# Nanobody Swaps Against a PemK/MazF-Family Toxin

The target is a type II toxin-antitoxin system PemK/MazF family toxin from Thermoplasmata.

Target sequence: MIIENLQIWSADVWFEEGTQSKPRPVIVVDSVSYSILQLTSKTEREGYVIKDWEKAGLRKPSVIRTDRLVILRESDFKDYVGTLTERDVEGFLTYLRSNPPYH

Starting nanobody, numbered sequentially from its first residue: QVQLQESGGGLVQAGGSLRLSCAASGSIFSIIEFGWYRQAPGKQRELVAVIFEKRTRYADSVKGRFTISRDNAKNTVYLQMDSLRPEDTAVYYCNALTLLRGPTQYWGQGTQVTVSS

Co-folded model of the target and the binder:
């Protein structure tokens, strides 16, 4: 199983608030440490709104939450879901760079 | 915390080359993207180049002349600057983008590049 940066996986995330019986979609931001950000279908949440969510393999419009980095173990990753399109990769990285220092 | 240390700046003739280096230390495991920015006197700081893994992006004014690269083993990012012009004269700043507690950027102290005609 090869886990690479900017892939979307279904994974067990045990810091999740609320009760869920299924693994959650996550995006890999560092494949060496298994650092991830969670995705949510609550599109009012602060984060990067994925434009091409269906092409990325997601079932619903989704937001990448940028407020909470989680470090997983390799065994927490269950299923590959997909990969962001190029415009969403650029949009996501541009979103991250837009965090001005006075905030 | 991330600390960034730039080196390689200096005075060079137009048409010449310089290679900038930026060594990262501290909580480096959380760095996802490195960048080089520059600020000329009286101008706003502008993006020159960024690198995330193998993905690179350049300002139009430097495409084909500048190359950003990264050595993950040394946690160092480089900016190879070729065919330098007087308008490239600026203070060059290294930048690191981290996500540990939300998007956070760290900056180096800057290194002066001066290109004379």
């Amino acid at each position: 199983m090869i886990i690479e940066n900017l892939q979307i996986w279904s994974a067990d995330v045990w810091f999740e608030e609320g009760t869920q019986s299924k693994p959650r979609p996550v995006i890999v931001v560092d494949s060496v440490s298994y650092s991830i950000l969670q995705l949510t279908s609550k599109t009012e949440r602060e984060g990067y709104v994925i434009k091409d969510w269906e092409k990325a393999g997601l079932r619903k419009p989704s937001v990448i939450r940028t407020d909470r980095l989680v470090i997983l173990r390799e065994s927490d990753f269950k299923d590959y879901v997909g990969t962001l399109t190029e415009r969403d990769v650029e949009g996501f990285l541009t979103y991250l760079r837009s965090n001005p220092p006075y905030h | 915390q991330v600390q960034l240390q730039e080196s390689g700046g200096g005075l060079v003739q137009a048409g010449g080359s310089l290679r900038l280096s930026c060594a990262a230390s501290g909580s480096i495991f959380s760095i996802i993207e490195f960048g080089w920015y520059r600020q000329a006197p009286g101008k706003q700081r502008e993006l020159v180049a960024v690198i995330f893994e193998k993905r690179t992006r350049y300002a139009d004014s430097v495409k084909g002349r500048f190359t950003i690269s990264r050595d993950n083993a040394k946690n160092t990012v480089y900016l190879q600057m070729d065919s330098l012009r007087p308008e490239d004269t600026a203070v060059y700043y290294c930048n690191a983008l981290t996500l540990l507690r939300g998007p956070t950027q760290y900056w180096g102290q800057g290194t002066q590049v001066t290109v004379s005609s």

Every structure and every outcome described here is a model's prediction, not a laboratory measurement.

## L99Y/P103I

Q: The starting design is the first running best. Both swaps fall in CDR3, the third binding loop. L99 packs against V29 and L96 of the target, and P103 lies against the target's T66, L96 and N99. What happens with tyrosine at 99 and isoleucine at 103?

A: Computed binding goes down by a large margin, so the starting design stays the running best. The model finds no reliable placement for the mutant, which leaves no new contacts to read. One possible reason is that tyrosine, bulkier and more polar than leucine, suits the apolar surface of V29 and L96 less well.

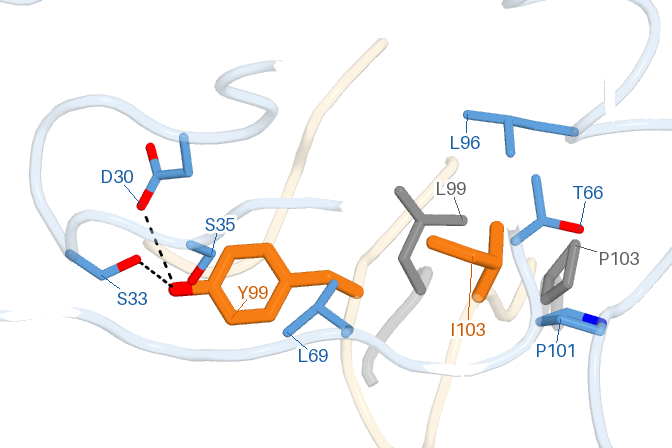
Close-up of L99Y/P103I near target residues T66, L69 and L96, with the old side chains gray, the new ones orange and the target's residues blue. Here and below, any dashes link polar atoms that lie close in one sampled model; a bond that most other predictions lack is treated as absent in the text.

## L99M/Q105W

Q: L99 again faces the target's V29 and L96. Q105, near the end of CDR3, uses its side chain to hydrogen-bond to the backbone of the target's R97. How does the mutant with methionine at 99 and tryptophan at 105 compare?

A: It is expected to be a much weaker binder, and neither swap is kept. Once more the model cannot settle on a trustworthy pose, so the fate of the old contacts is unknown. Tryptophan is far larger than glutamine and may not fit beside R97, though the pair cannot show which swap matters more.

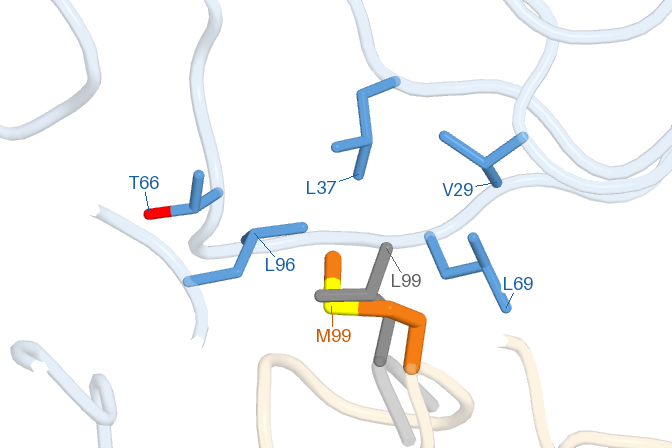
Close-up of L99M near target residues V29, L69 and L96.

## R55N/R57N

Q: Both arginines sit in CDR2. R55 forms a salt bridge with the target's E86 and packs on V89. R57 lies close to the target's R97, which carries the same charge. Does asparagine at both positions help or hurt?

A: Predicted affinity is plainly lower, and the running best is unchanged. N55 has only a light touch on V89, and N57 only a light touch on E90. Asparagine is short and neutral, so it probably gives up the charge pairing with E86 without offering other contact in return. Easing the crowding of like charges near R97 does not visibly make up for that.

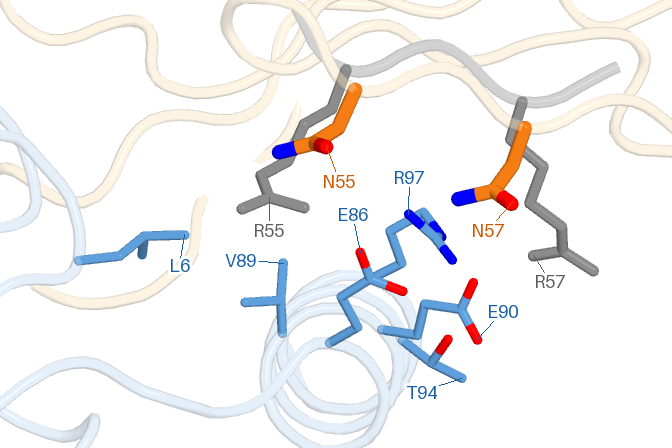
Close-up of R55N/R57N near target residues E86, V89, E90 and R97.

## F52I/L99Q

Q: F52, in CDR2, packs on the target's N5, L6 and L93, while L99 covers V29 and L96. What should we expect from isoleucine at 52 together with glutamine at 99?

A: Computed binding goes down sharply, and the starting design remains the running best. No dependable pose emerges, so the new side chains have no contacts worth reporting. A likely contributor is glutamine's polar side chain, a poor match for two apolar target residues.

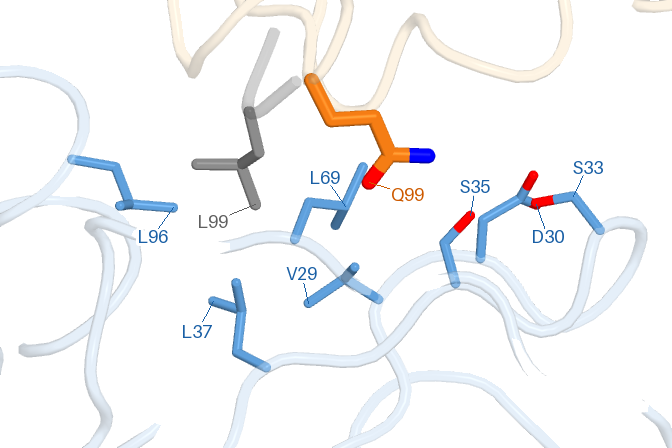
Close-up of L99Q laid onto the earlier design's pose, near target residues V29, L69 and L96.

## L100V/Q105Y

Q: L100, in CDR3, makes only slight contact with the target's L69. Q105 still holds its hydrogen bond to the backbone of R97. Would valine at 100 and tyrosine at 105 change the picture?

A: The mutant is expected to be a far weaker binder, and it is set aside. The model does not place it with any confidence. Tyrosine, like tryptophan, is considerably bulkier than glutamine, which may be a problem at 105, but the part played by L100V stays open.

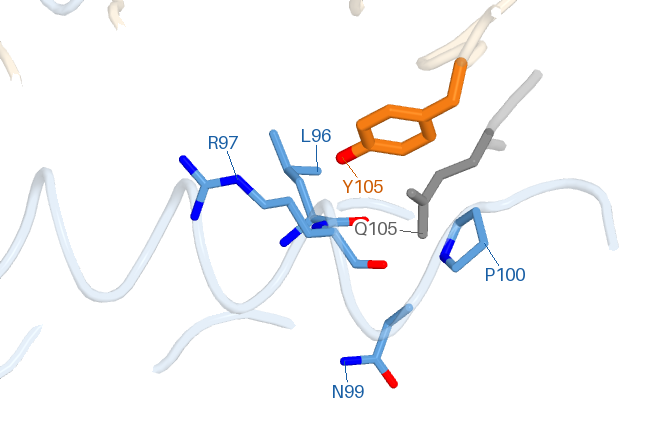
Close-up of Q105Y near target residues L96, R97, N99 and P100.

## F52L/L99Y

Q: Here the two positions are again F52, against the target's N5, L6 and L93, and L99, against V29 and L96. How does a mutant with leucine at 52 and tyrosine at 99 fare?

A: Predicted affinity is much lower, and the running best stands. The predicted complex is too uncertain to yield contacts. Leucine is apolar but lacks phenylalanine's broad aromatic ring, so it may cover N5, L6 and L93 less fully.

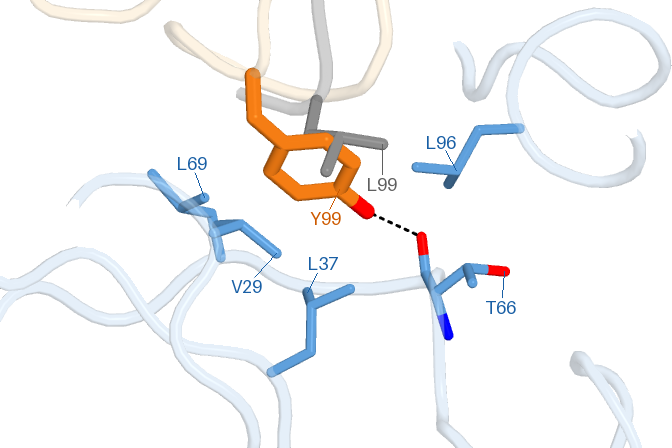
Close-up of L99Y near target residues V29, L69 and L96.

## I32F/F52Y

Q: I32, in CDR1, only grazes the target's V29 and L96. F52 packs on N5, L6 and L93. What does the mutant gain or lose with phenylalanine at 32 and tyrosine at 52?

A: Computed binding goes up by a large margin, and this mutant becomes the running best. F32 now packs firmly on V29, L93 and L96. Y52 keeps all the packing of F52 and adds a side-chain hydrogen bond to the backbone of V29. The likely reason is this extra aromatic and polar contact, though the two swaps cannot be credited separately.

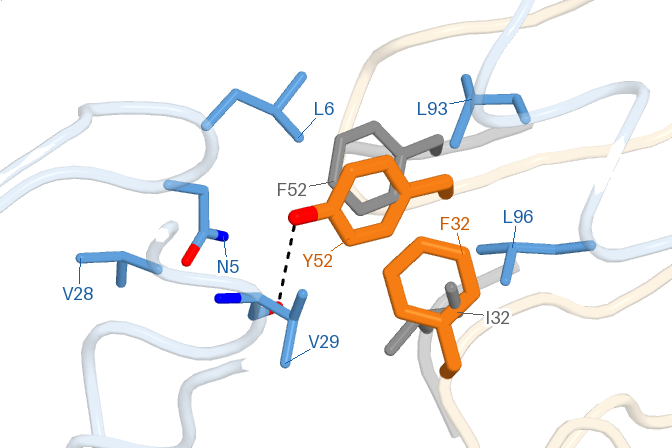
Close-up of I32F/F52Y near target residues N5, L6, V29, L93 and L96.

## R55S/L100P

Q: In the new running best, R55 packs on the target's L6 and V89 and keeps its salt bridge with E86. L100 shares a backbone-to-backbone hydrogen bond with L69. What follows from serine at 55 and proline at 100?

A: The mutant is expected to be a far weaker binder, and the running best is kept. S55 has no lasting contact with the target, and P100 merely skims D30 and L69, without the backbone bond. The whole pose shifts. Y37 gains a hydrogen bond to the target's R97, R57 packs on E90 and Q105 packs on R97, while P103 loses T66. Serine is probably too small and too uncharged to replace what R55 did.

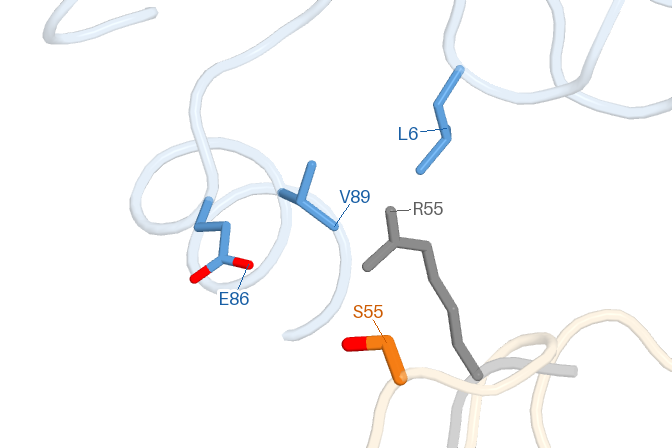
Close-up of R55S near target residues L6, E86 and V89.

## R55Y/T56I

Q: R55 has the same contacts as before: L6, V89 and the salt bridge with E86. Its neighbor T56 has no steady contact with the target. Can tyrosine at 55 and isoleucine at 56 improve on them?

A: Predicted affinity is plainly higher, and the mutant is the new running best. Y55 gives up the salt bridge but packs on L6, V89 and also L93. I56, like T56, stays clear of the target. The gain plausibly comes from tyrosine's aromatic ring meeting a largely apolar patch, yet a contribution from T56I cannot be excluded.

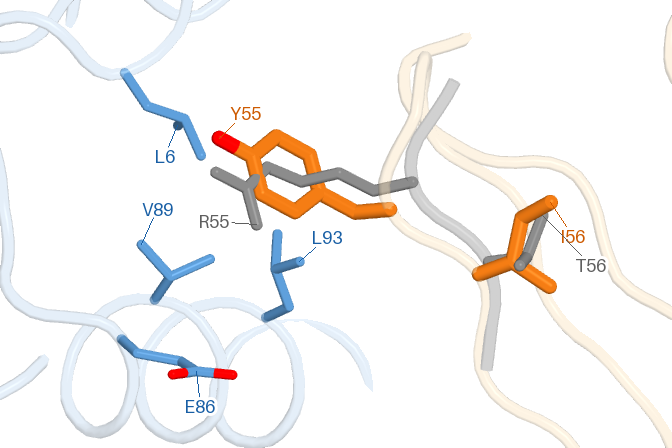
Close-up of R55Y/T56I near target residues L6, E86, V89 and L93.

## Y52R/L100R

Q: Y52 packs on the target's N5, L6 and L93 and hydrogen-bonds to the backbone of V29. L100 holds its backbone bond with L69. What if both become arginine?

A: Computed binding goes down steeply, and neither swap is carried forward. The model offers no pose firm enough to interpret. Placing a positive charge against L6 and L93 is likely to be unfavorable, since these side chains cannot pair with it.

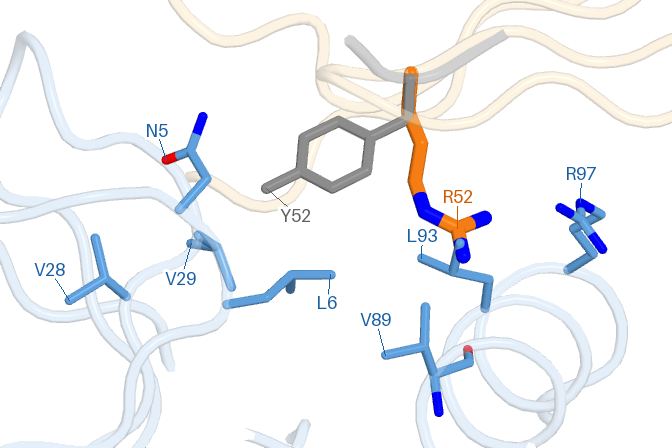
Close-up of Y52R laid onto the earlier design's pose, near target residues N5, L6, V29 and L93.

## Y52W/L97M

Q: Y52 combines packing on N5, L6 and L93 with its hydrogen bond to V29's backbone. The binder's L97, at the start of CDR3, packs on the target's L96. Are tryptophan at 52 and methionine at 97 reasonable substitutes?

A: This mutant is expected to be a much weaker binder, and the running best holds. W52 still packs on N5, L6 and L93, and on V29 as well, but its hydrogen bond is gone. M97 touches both L96 and R97 of the target. The lost polar contact may matter, although contacts this similar do not fully explain so large a fall.

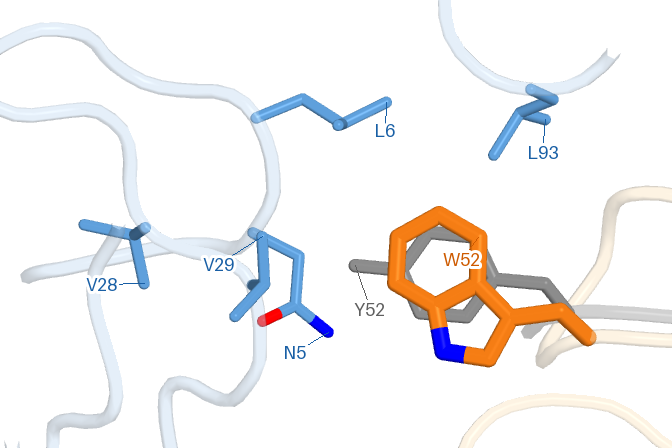
Close-up of Y52W near target residues N5, L6, V29 and L93.

## E33Q/R57L

Q: E33, in CDR1, packs on the target's R97 and forms a salt bridge with it. R57 hydrogen-bonds to T94 while lying near R97, a like charge. What is the effect of glutamine at 33 and leucine at 57?

A: Predicted affinity is far lower, and the mutant is dropped. Q33 keeps only a hydrogen bond to R97, and L57 packs on E90 and L93. Elsewhere, the binder's L97 and Q105 now pack on R97, but Y55 loses L93 and L100 loses its backbone bond with L69. A probable factor is that neutral glutamine cannot balance the charge of R97 as glutamate does.

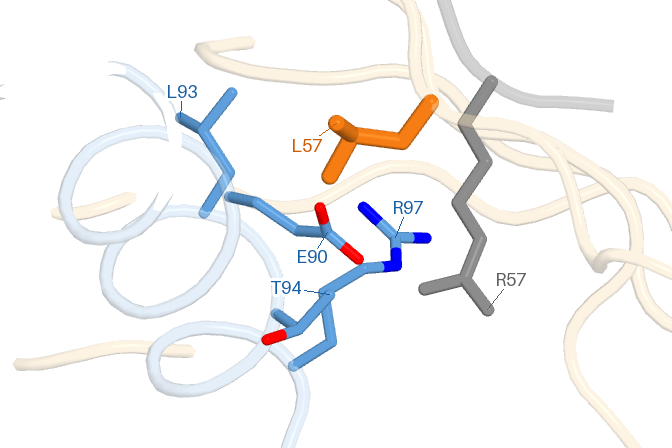
Close-up of R57L near target residues E90, L93, T94 and R97.

## Y52M/L99I

Q: Y52 has its packing on N5, L6 and L93 plus the bond to V29's backbone, and L99 packs on V29 and L96. How does the mutant with methionine at 52 and isoleucine at 99 behave?

A: Computed binding goes down greatly, leaving the running best in place. M52 retains only L6, whereas I99 still reaches V29 and L96. The pose shifts too: Y37 and N95 gain hydrogen bonds to the target's R97 and R57 packs on E90, while V50 loses R97 and Y55 loses L6. Methionine has neither a ring nor a hydroxyl, which may account for the contacts lost at 52.

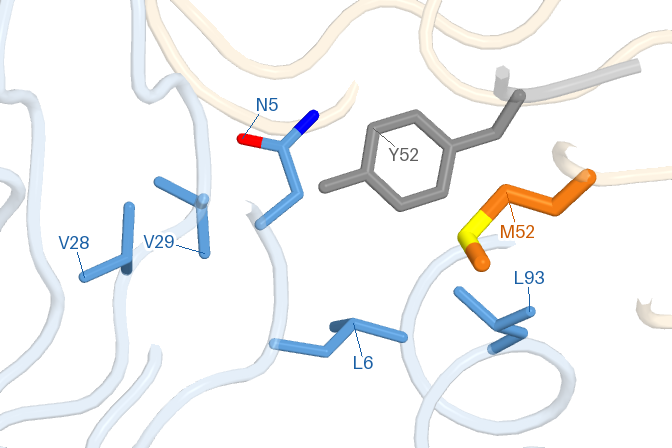
Close-up of Y52M near target residues N5, L6, V29 and L93.

## F32Y/Y52F

Q: F32 packs on the target's V29, L93 and L96. Y52 has its familiar packing and its hydrogen bond to the backbone of V29. What does moving the hydroxyl from 52 to 32 do?

A: The mutant is expected to be a far weaker binder, so both residues stay as they were. Y32 no longer packs on L93. F52 keeps N5, L6 and L93 but has no hydroxyl to bond with V29's backbone, a likely part of the loss. Further away, L100 loses its backbone bond with L69, and P103 loses N99.

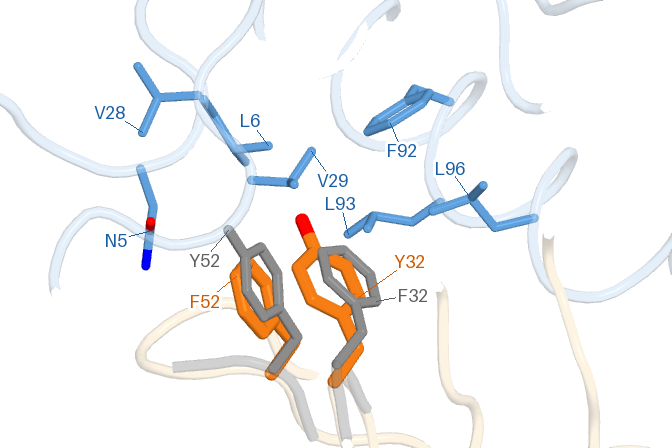
Close-up of F32Y/Y52F near target residues N5, L6, V29, L93 and L96.

## S30L/Q105H

Q: S30, in CDR1, has no steady contact with the target. Q105 hydrogen-bonds through its side chain to the backbone of R97. Do leucine at 30 and histidine at 105 make a difference?

A: Predicted affinity is plainly higher, and this mutant becomes the running best. L30 packs on D30 of the target. H105 keeps the hydrogen bond and also packs on R97 and Y102. F29 now packs on L69 and I71, and G102 forms a backbone-to-backbone hydrogen bond with D67, while E33 no longer packs on R97. Histidine may suit 105 because it pairs polarity with a modest aromatic ring, but S30L could share in the gain.

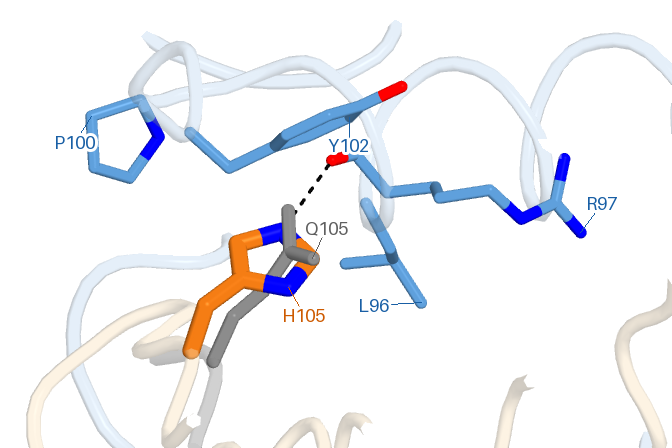
Close-up of Q105H near target residues L96, R97, P100 and Y102.

## L97Y/R101F

Q: The binder's L97 packs on the target's L96. R101, also in CDR3, comes only loosely near D67. What do tyrosine at 97 and phenylalanine at 101 bring?

A: Computed binding goes down by a wide margin, and the running best is unchanged. Y97 actually gains contacts: it packs on L96, R97 and P100 and hydrogen-bonds to the backbone of L96. F101 has no steady contact. In CDR1, F29 loses L69 and I71, and L30 loses D30. Those losses may contribute, but the contacts do not clearly explain the size of the drop.

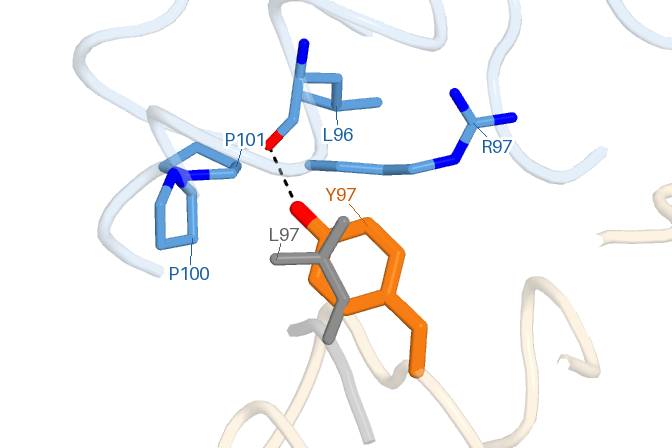
Close-up of L97Y near target residues L96, R97, P100 and P101.

## Y55F/P103M

Q: Y55 packs on the target's L6, V89 and L93, and P103 on T66, L96 and N99. Does the mutant with phenylalanine at 55 and methionine at 103 hold up?

A: It is expected to be a much weaker binder, and it is not kept. F55 loses L93, and M103 trades T66 and N99 for P101 while holding L96. The pose shifts, with L99 now packing on D30, F29 losing L69 and I71, and L30 losing D30. Methionine is more flexible than proline, which may unsettle the loop, though Y55F could be equally involved.

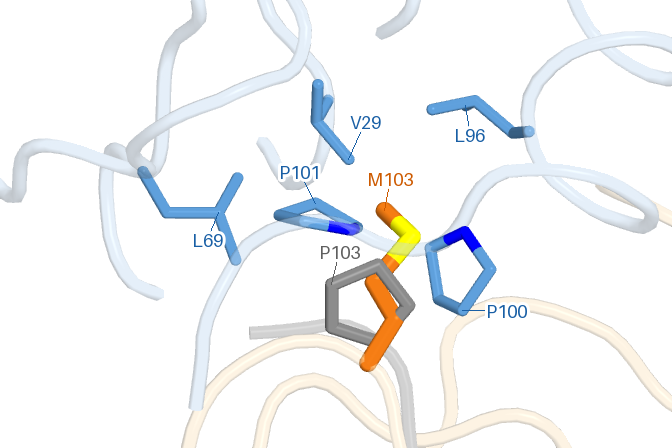
Close-up of P103M near target residues L96, P100 and P101, with the old binder laid onto the new pose.

## L97R/L100P

Q: The binder's L97 packs on L96 of the target. L100 packs on L69 and shares a backbone-to-backbone hydrogen bond with it. What happens with arginine at 97 and proline at 100?

A: Predicted affinity is far lower, and the running best stays. The mutant has no pose clear enough to read. Arginine's charge is a likely mismatch for apolar L96, and no single swap can be blamed.

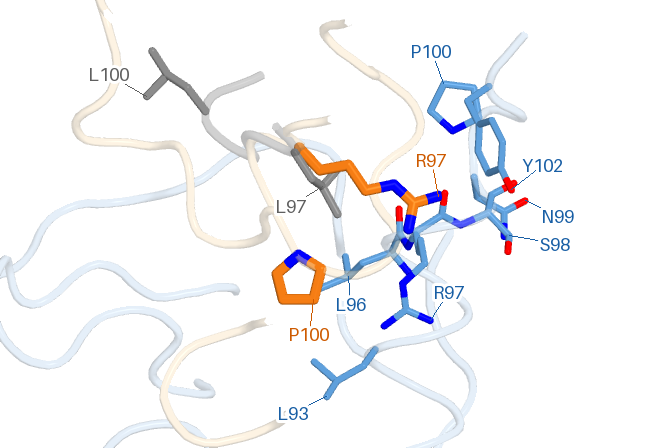
Close-up of L97R/L100P laid onto the earlier design's pose, near target residues L96, R97, N99 and P100.

## The design that remains

The overall best is the S30L/Q105H mutant, which also carries I32F, F52Y, R55Y and T56I. It is expected to be a far stronger binder than the starting design, and its modelled interface is confident.

Final nanobody sequence: QVQLQESGGGLVQAGGSLRLSCAASGSIFLIFEFGWYRQAPGKQRELVAVIYEKYIRYADSVKGRFTISRDNAKNTVYLQMDSLRPEDTAVYYCNALTLLRGPTHYWGQGTQVTVSS

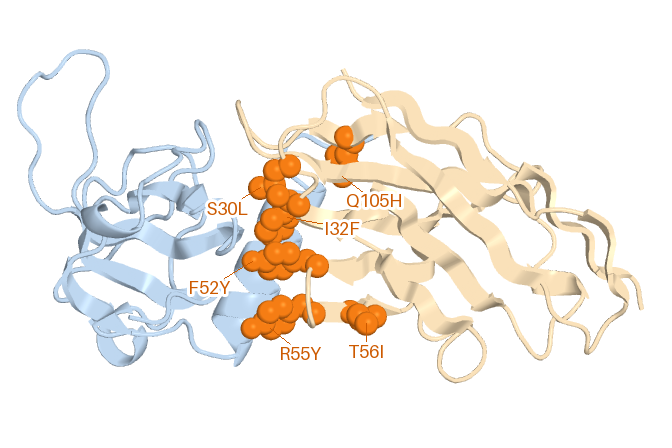
The whole final complex, with the target pale blue, the binder pale orange and the side chains that differ from the start shown as orange spheres.

## What this target wants from a binder

Every mutant combined two swaps, so these lessons are what the predictions favor, not isolated effects.

Against the apolar patch of L6, V29, V89, L93 and L96, they favor aromatic side chains at 32, 52 and 55. Position 52 seems to want tyrosine, for both packing and the bond to V29's backbone; isoleucine, leucine, methionine, arginine, tryptophan and a return to phenylalanine all appear in weaker mutants. Phenylalanine suits 32, and tyrosine suits 55 better than arginine, asparagine, serine or phenylalanine did in their pairs.

Around the target's R97, the predictions favor a negative charge at 33 and histidine at 105. Tryptophan and tyrosine at 105 are best avoided. Arginine at 57 is worth keeping: it sits near R97 but pairs with E90 in the final model, and both replacements came with losses.

In CDR3, leucine at 97, 99 and 100 and proline at 103 outlast every alternative tried. Polar or charged replacements look risky there, but so do similar apolar ones, even where contacts survive, for reasons the contacts leave unclear. Proline at 100 also puts the backbone bond with L69 at risk. Leucine at 30 and isoleucine at 56 arrived with gains, but their own share is unknown, and 56 does not touch the target.